Student: An aspartate sits among nonpolar side chains at this site on the target, a bacterial DUF2200 domain-containing protein.

The target sequence is MAGHRIFGTPVAAVYPHYLAKVERKGHTKAELDTVIEWLTGFDDRALAQHLADETSFEDFFAAAHLNPNAPLITGVICGVRIEELEDPLMRQIRYLDKLVDEVAKGRPMAKVLRTT

The starting minibinder, 65 residues long, is MSELEKMAIEIMKMLPADKAFPFWTYFLRYIDQNPSDEEIEKFLKEHRKKAEENKKAYEEFLDSL

Structure prediction before any mutation:
């Protein structure tokens, strides 16, 4: 599977870049962690432990209880339409990337955290 | 962690943290096209070289994505 070759990447290797993106736009670590935790079902302690353990994206999402509203995250990130992705793990990573982008753009948290 | 994953992480470390995000999303777009391991290695070597030769121009390229 095409995306498999990079899914051993630790989330902690990418997390500082998510944080920098939102902070450059005047948003906070708390907002970033909120969207990660909404998506994955992790709490603050679990997220911190995965970062400290350098948990891979593959293992991170395998351990997650993906929010049942995650499929409401649609649209384009970097030229890719999320709902058209076939690989579940690539799609989950792109859900996270999309939420990070929305926080950075100042989308209200009530709209970022999808509800029915 | 594979050698290709290490190469990608090294490029992200070379960039300002906020420019590494567009690199990450761009790299994932390339991976989604199902390139061979040889093609991925060539991609990463080319982009590392571009970032080393003129970091500001490379960051502007990433901003255009």
């Amino acid at each position: 599977m095409a995306g498999h070759r990079i899914f051993g990447t630790p989330v902690a290797a990418v997390y500082p870049h998510y944080l920098a993106k939102v902070e450059r736009k005047g948003h906070t670590k708390a907002e970033l962690d909120t969207v990660i935790e909404w998506l994955t079902g992790f709490d603050d302690r679990a997220l911190a432990q995965h970062l400290a353990d350098e948990t891979s994206f593959e293992d991170f999402f395998a351990a997650a209880h993906l929010n049942p509203n995650a499929p409401l995250i649609t649209g384009v990130i970097c030229g890719v339409r999320i709902e058209e992705l076939e690989d579940p793990l690539m799609r989950q990573i792109r859900y996270l990337d999309k939420l990070v982008d929305e926080v950075a753009k100042g989308r209200p948290m009530a709209k970022v955290l999808r509800t029915t | 962690m594979s050698e290709l994953e290490k190469m990608a992480i090294e490029i992200m470390k070379m960039l300002p943290a906020d420019k590494a995000f567009p690199f990450w999303t761009y790299f994932l777009r390339y991976i989604d096209q199902n390139p061979s391991d040889e093609e991925i290695e060539k991609f990463l070597k080319e982009h590392r070289k571009k970032a080393e030769e003129n970091k500001k121009a490379y960051e502007e390229f990433l901003d255009s994505l």

How do they meet?

Tutor: Every structure and binding effect here is computed rather than measured. That aspartate, the target's D97, accepts a hydrogen bond from W24 on the binder's second helix. Along the same helix, F21 lies against the target's Y18, K21, D97 and V100, and L28 against its I6, M90 and R94. The binder's first helix follows the target from R5 to H17, while its third reaches R5.

Student: What's A17F likely to do to binding?

Tutor: Likely nothing. The backbone of this binder loop residue hydrogen-bonds to the target's H17. Phenylalanine instead rests against target H17 and A20, apparently an even trade. The starting design stays.

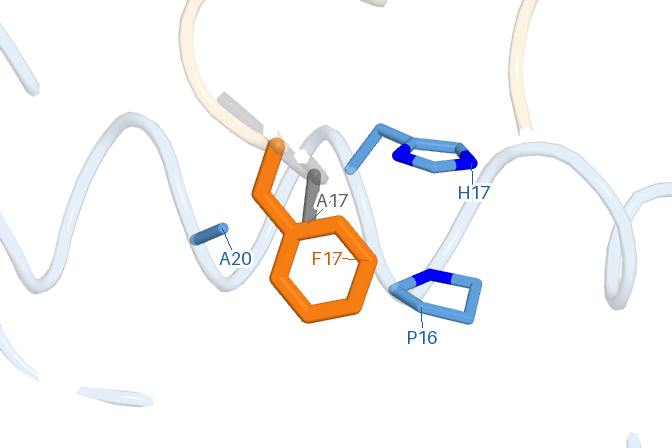
A17F is shown with the old side chain gray, the new one orange, and target residues P16, H17 and A20 blue. In every panel, a dashed line is a polar contact in that particular model; only those that persist from model to model count as bonds in the text.

Student: Suppose P22D is introduced. What happens?

Tutor: Predicted binding improves greatly. Proline, in the second helix, has no lasting target contact, whereas aspartate forms a salt bridge with the target's K21. The charge pairing probably helps, and replacing proline may also ease the helix. This becomes the best design so far.

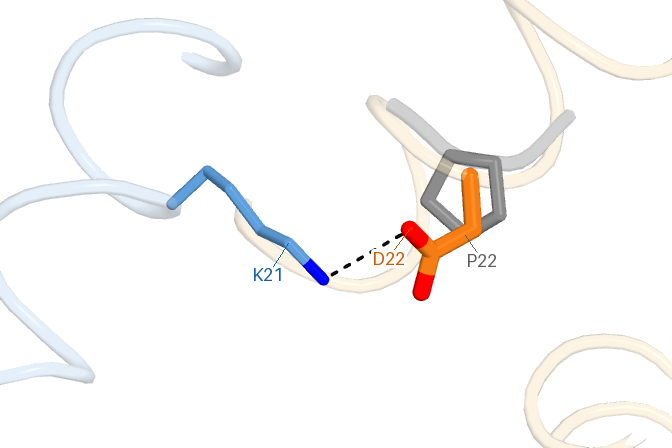
P22D is shown beside target K21.

Student: Following L28D and I31F together, how does the binder compare?

Tutor: It is predicted to bind far worse, so both are dropped. Binder L28 and I31 share the target's nonpolar I6 and M90, and the candidate cannot be placed reliably. Burying a charge or crowding in a ring could each be responsible.

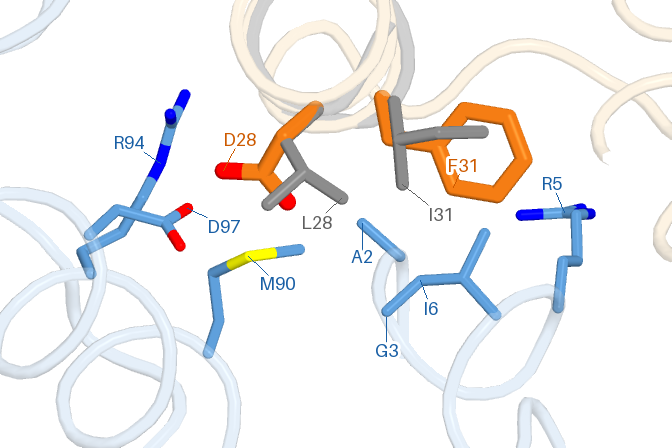
L28D and I31F are overlaid on the earlier pose, near target I6, M90 and R94.

Student: Will the target be bound more or less tightly after E5D?

Tutor: Much less tightly, by prediction. In the first helix, E5 lies along target R5, I6 and G8 and hydrogen-bonds to the backbone of G8 and T9. Aspartate contacts only T9. Its charge is the same but it is one carbon shorter, so reach seems to matter. Glutamate stays.

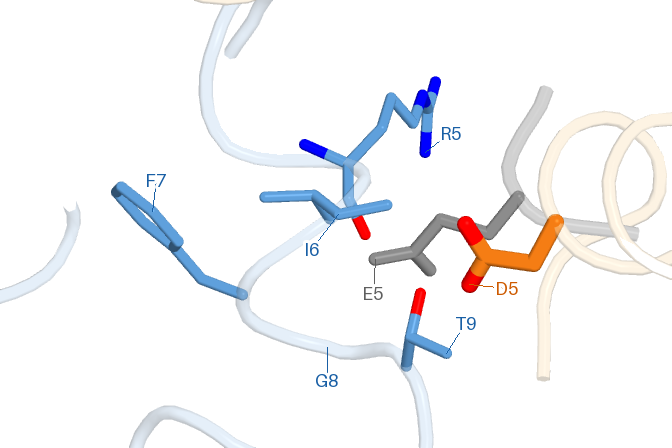
E5D is shown along target residues R5 through T9.

Student: What does W24L do to affinity?

Tutor: It sharply lowers the predicted affinity. Besides bonding to target D97, the tryptophan fits against T9, V14 and F57. Leucine has neither the broad ring nor its hydrogen-bond donor, which may explain why no dependable binding arrangement emerges. Tryptophan is retained.

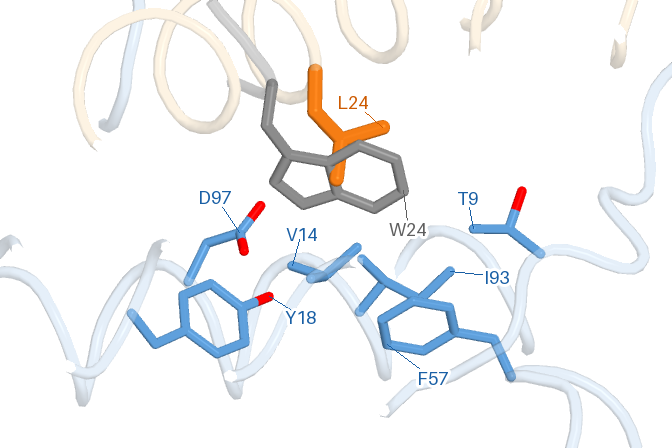
W24L is shown among target V14, Y18, F57 and D97.

Student: Where does S36D land relative to the best design so far?

Tutor: On par in the predictions, so it isn't kept. The loop serine has no regular partner, and aspartate only grazes the target's R5. Opposite charges are nearby, but no salt bridge forms.

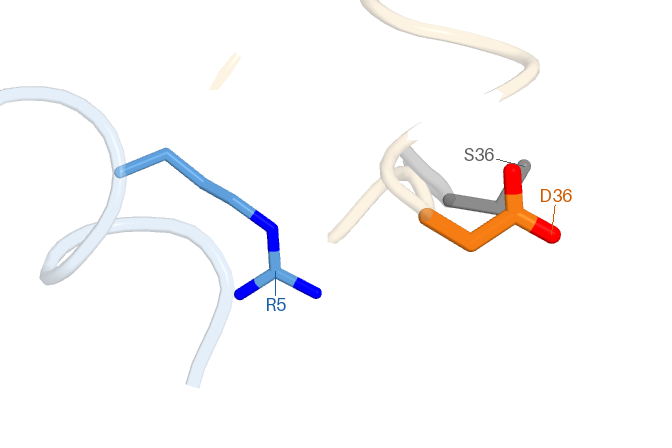
S36D is shown near target R5.

Student: What's M12N likely to do to binding?

Tutor: Likely diminish it severely. This first-helix methionine lies against the target's V14 and H17, and with asparagine the binder's placement becomes uncertain. A short polar side chain probably cannot cover that surface as a flexible nonpolar one does. Methionine stays.

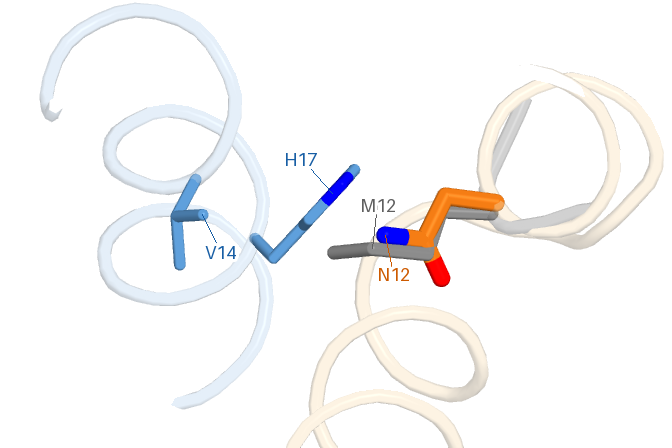
M12N is shown with target V14 and H17.

Student: Suppose the binder takes A17G. What follows?

Tutor: Binding would likely improve, and the mutation is carried forward. Glycine loses the backbone hydrogen bond and merely brushes target H17 and A20, while binder I9 gains contact with target T9, and binder N34 and P35 with target A2. The local contacts don't explain the gain, though a more flexible loop might let the binder settle differently.

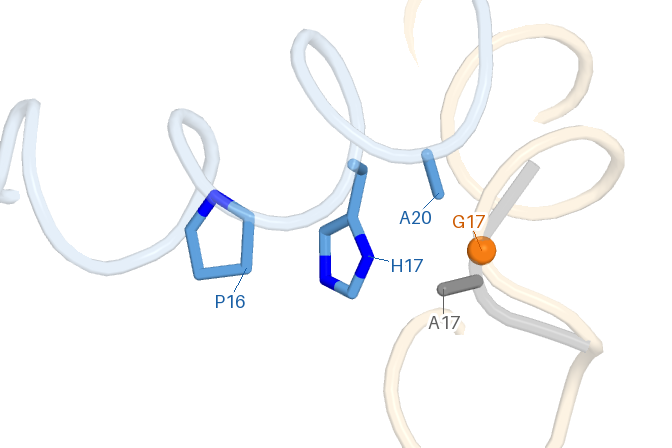
A17G is shown beside target P16, H17 and A20.

Student: With K13N and A20G, how does binding compare?

Tutor: It is predicted to be better, and both enter the best design so far. Binder K13 has no stable contact, but asparagine hydrogen-bonds to the target's H17. Binder A20 presses on that same histidine, while glycine hardly reaches it. The binder's D18 also switches its salt bridge from target R24 to K21. This candidate alone cannot tell us which mutation helps.

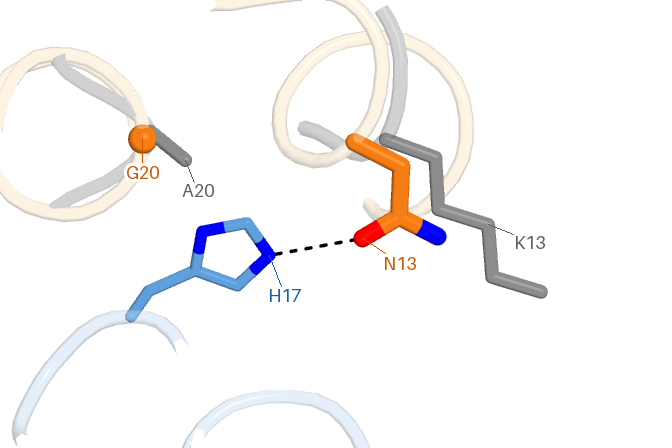
K13N and A20G are shown around target H17.

Student: Does F21Y change how tightly the target is held?

Tutor: No, the modelled binding is about equal, so phenylalanine stays. Tyrosine keeps the ring against target Y18, K21 and V100, and hydrogen-bonds to the backbone of D97 while losing contact with D101. The hydroxyl seems tolerated without adding much.

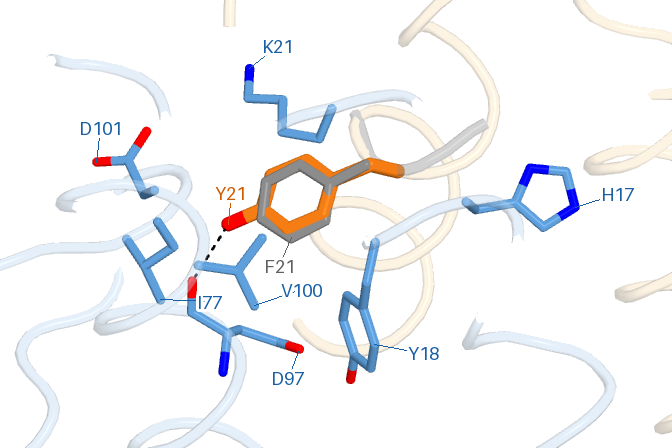
F21Y is shown among target Y18, K21, D97 and V100.

Student: What do F21I and L28R do to affinity?

Tutor: They lower the computed affinity greatly, and neither is kept. Isoleucine touches only target H17 and Y18, giving up most of the ring's partners. Arginine forms a salt bridge with target D97, but loses M90 and brings its positive charge close to R94. Both salt bridges to target K21 disappear too. Either mutation could account for the loss.

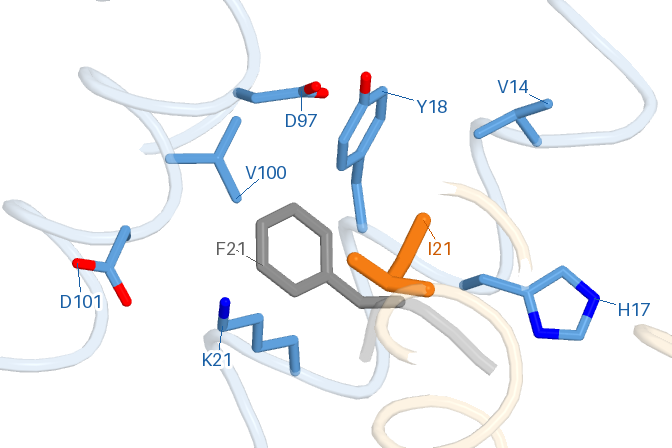
F21I is shown with target H17, Y18, K21 and V100.

Student: Where does the M12Y candidate land?

Tutor: Far below the best design so far in predicted binding, so it is set aside. Tyrosine keeps the target's H17 but loses V14, and binder D18 loses its salt bridge. A rigid ring may fit poorly where methionine can bend.

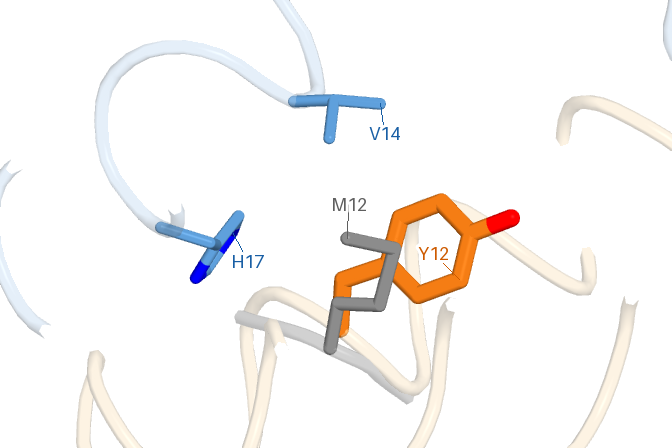
M12Y is shown beside target V14 and H17.

Student: What are L28V and D37N likely to do?

Tutor: Likely diminish binding, so both are left out. The shorter valine still meets target I6 and R94 but misses M90. In the binder's third helix, neutral asparagine gives up the salt bridge from D37 to target R5. Lost packing and lost charge pairing are both plausible causes.

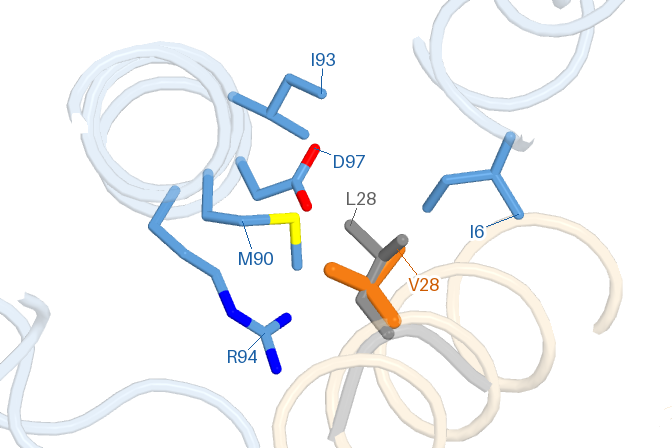
L28V is shown among target I6, M90 and R94.

Student: Suppose N13K puts the lysine back. What happens to binding?

Tutor: Probably little change at all. The hydrogen bond to target H17 gives way to a glancing touch, though binder G17 picks up a backbone bond to that histidine. Since this undoes only K13N, it suggests that A20G supplies most of that pair's benefit. Asparagine remains.

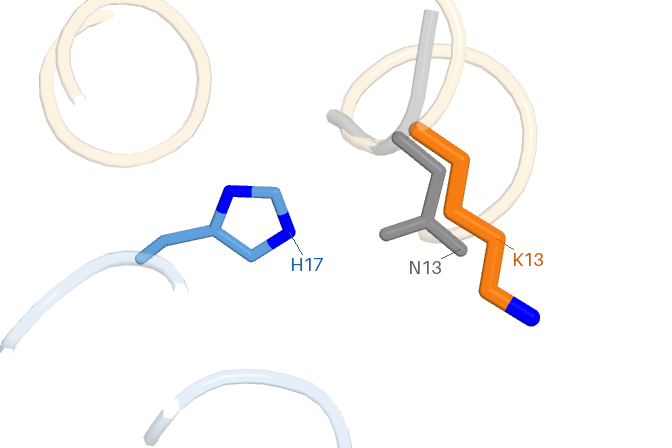
N13K is shown next to target H17.

Student: Following M1Y and F21D, how does the binder compare?

Tutor: It is expected to bind far worse, and neither is adopted. Binder M1 rests on target P10, and F21 covers the patch around target Y18, but the candidate has no trustworthy pose to inspect. Aspartate would remove the ring and put negative charge near target D97 and D101, a plausible penalty, although M1Y may contribute.

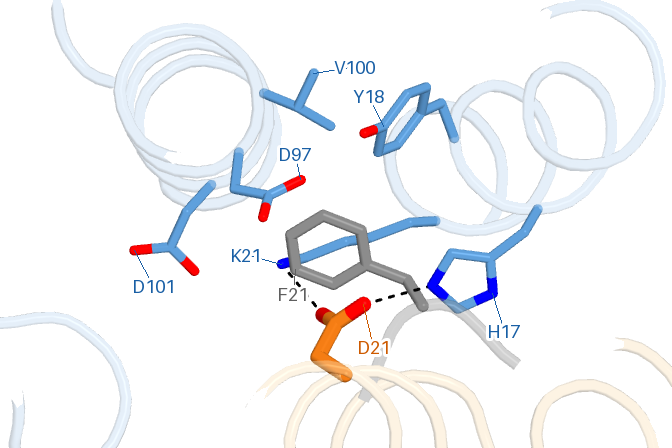
F21D is shown with target Y18, K21, D97 and D101.

Student: How tightly will the target be bound after M12S and D37E?

Tutor: Less tightly, the prediction says, so both are discarded. Serine touches target H17 but falls short of V14. Glutamate preserves the charge of binder D37, yet only skims target R5, without the salt bridge. Their effects can't be separated here.

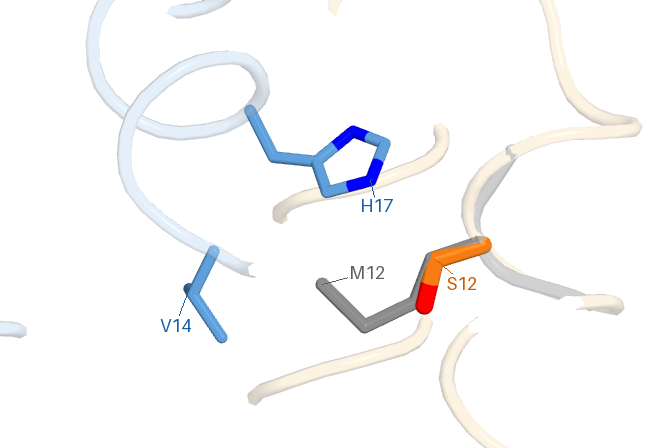
M12S is shown near target V14 and H17.

Student: What does F21R do to affinity?

Tutor: It lowers the expected affinity. Arginine gains a salt bridge with target D101 and a hydrogen bond to the backbone of D97, but loses V100 and sits near the positive K21. Binder W24 also loses its bond to target D97. The new polar contacts apparently don't repay those costs, so phenylalanine stays.

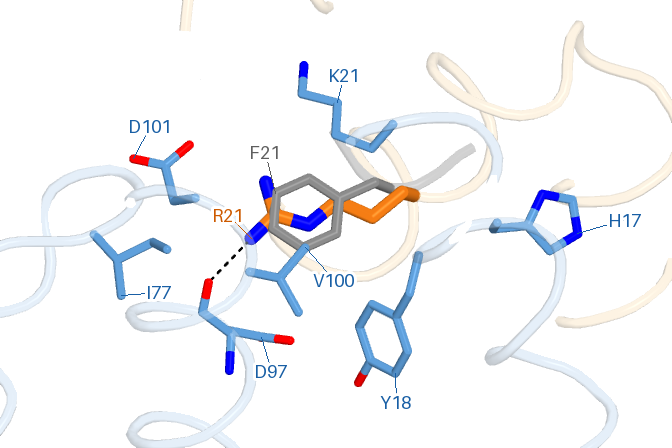
F21R is shown among target Y18, K21, D97 and D101.

Student: Where does H47Q land?

Tutor: Level with the best design so far in computed binding, and it isn't taken up. Neither histidine nor glutamine at this third-helix position keeps any contact with the target, which fits the lack of effect.

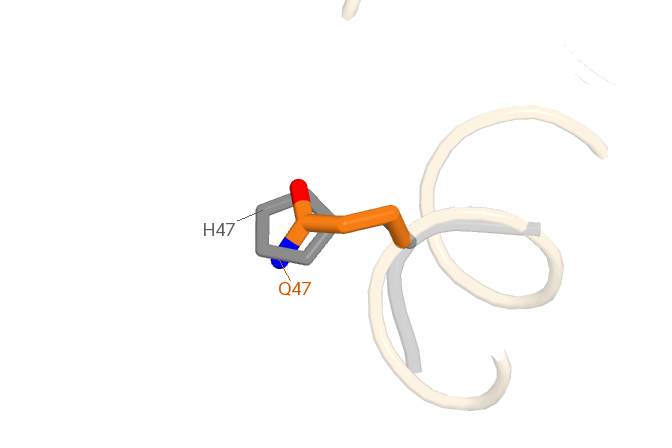
H47Q is shown with no target residue close enough to draw.

Student: What are I9Y and D32L likely to do to binding?

Tutor: Likely diminish it greatly, so neither is retained. Tyrosine keeps the isoleucine's contacts with target T9 and A13 and adds P10. Leucine reaches target V80, L85 and M90, but removes the salt bridge from binder D32 to target R94. The lost charge pair or the bulkier ring may outweigh the added contact.

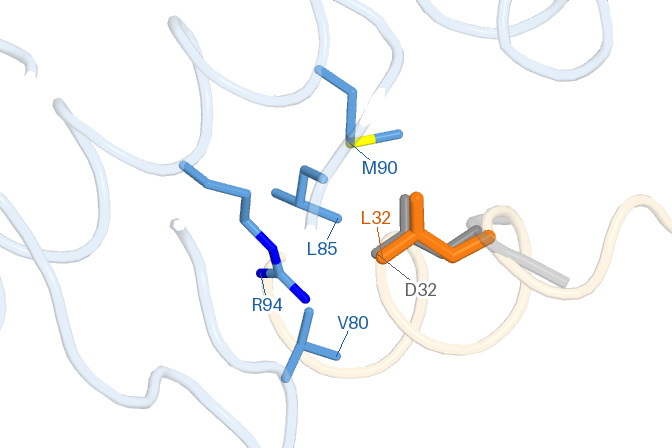
D32L is shown with target V80, L85, M90 and R94.

Student: Which design comes out best overall?

Tutor: The one carrying K13N, A17G, A20G and P22D, which is predicted to bind far better than the start, with a confidently modelled interface.

Its sequence is MSELEKMAIEIMNMLPGDKGFDFWTYFLRYIDQNPSDEEIEKFLKEHRKKAEENKKAYEEFLDSL

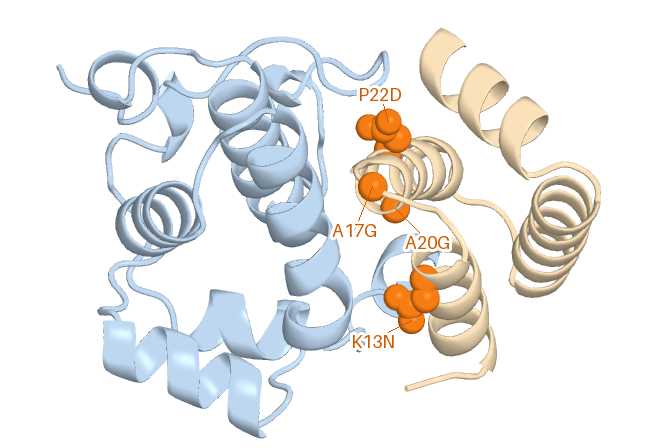
The final complex is shown with the target pale blue, the binder pale orange, and side chains that differ from the start as orange spheres.

Student: So what does this target want from a binder?

Tutor: The predictions favor an aromatic center on the binder's second helix: tryptophan at 24, against target V14 and F57 and bonded to D97, and phenylalanine or tyrosine at 21, against target Y18 and V100. On the first helix, they favor glutamate at 5, long enough to reach the target's loop backbone, and flexible, nonpolar methionine at 12. They also favor aspartate at 22, opposite target K21, and glycine at 17 and probably 20, beside target H17.

Less certainly, because the evidence comes from paired mutations, they favor keeping binder L28 against target I6 and M90, and binder D32 and D37 opposite target R94 and R5 respectively. Binder positions 13, 36 and 47 tolerate the substitutions tried. The changes to avoid, on these predictions, are shortening E5, trading W24 for leucine, putting a charge at 21, and replacing M12 with a short polar side chain or a bulky ring.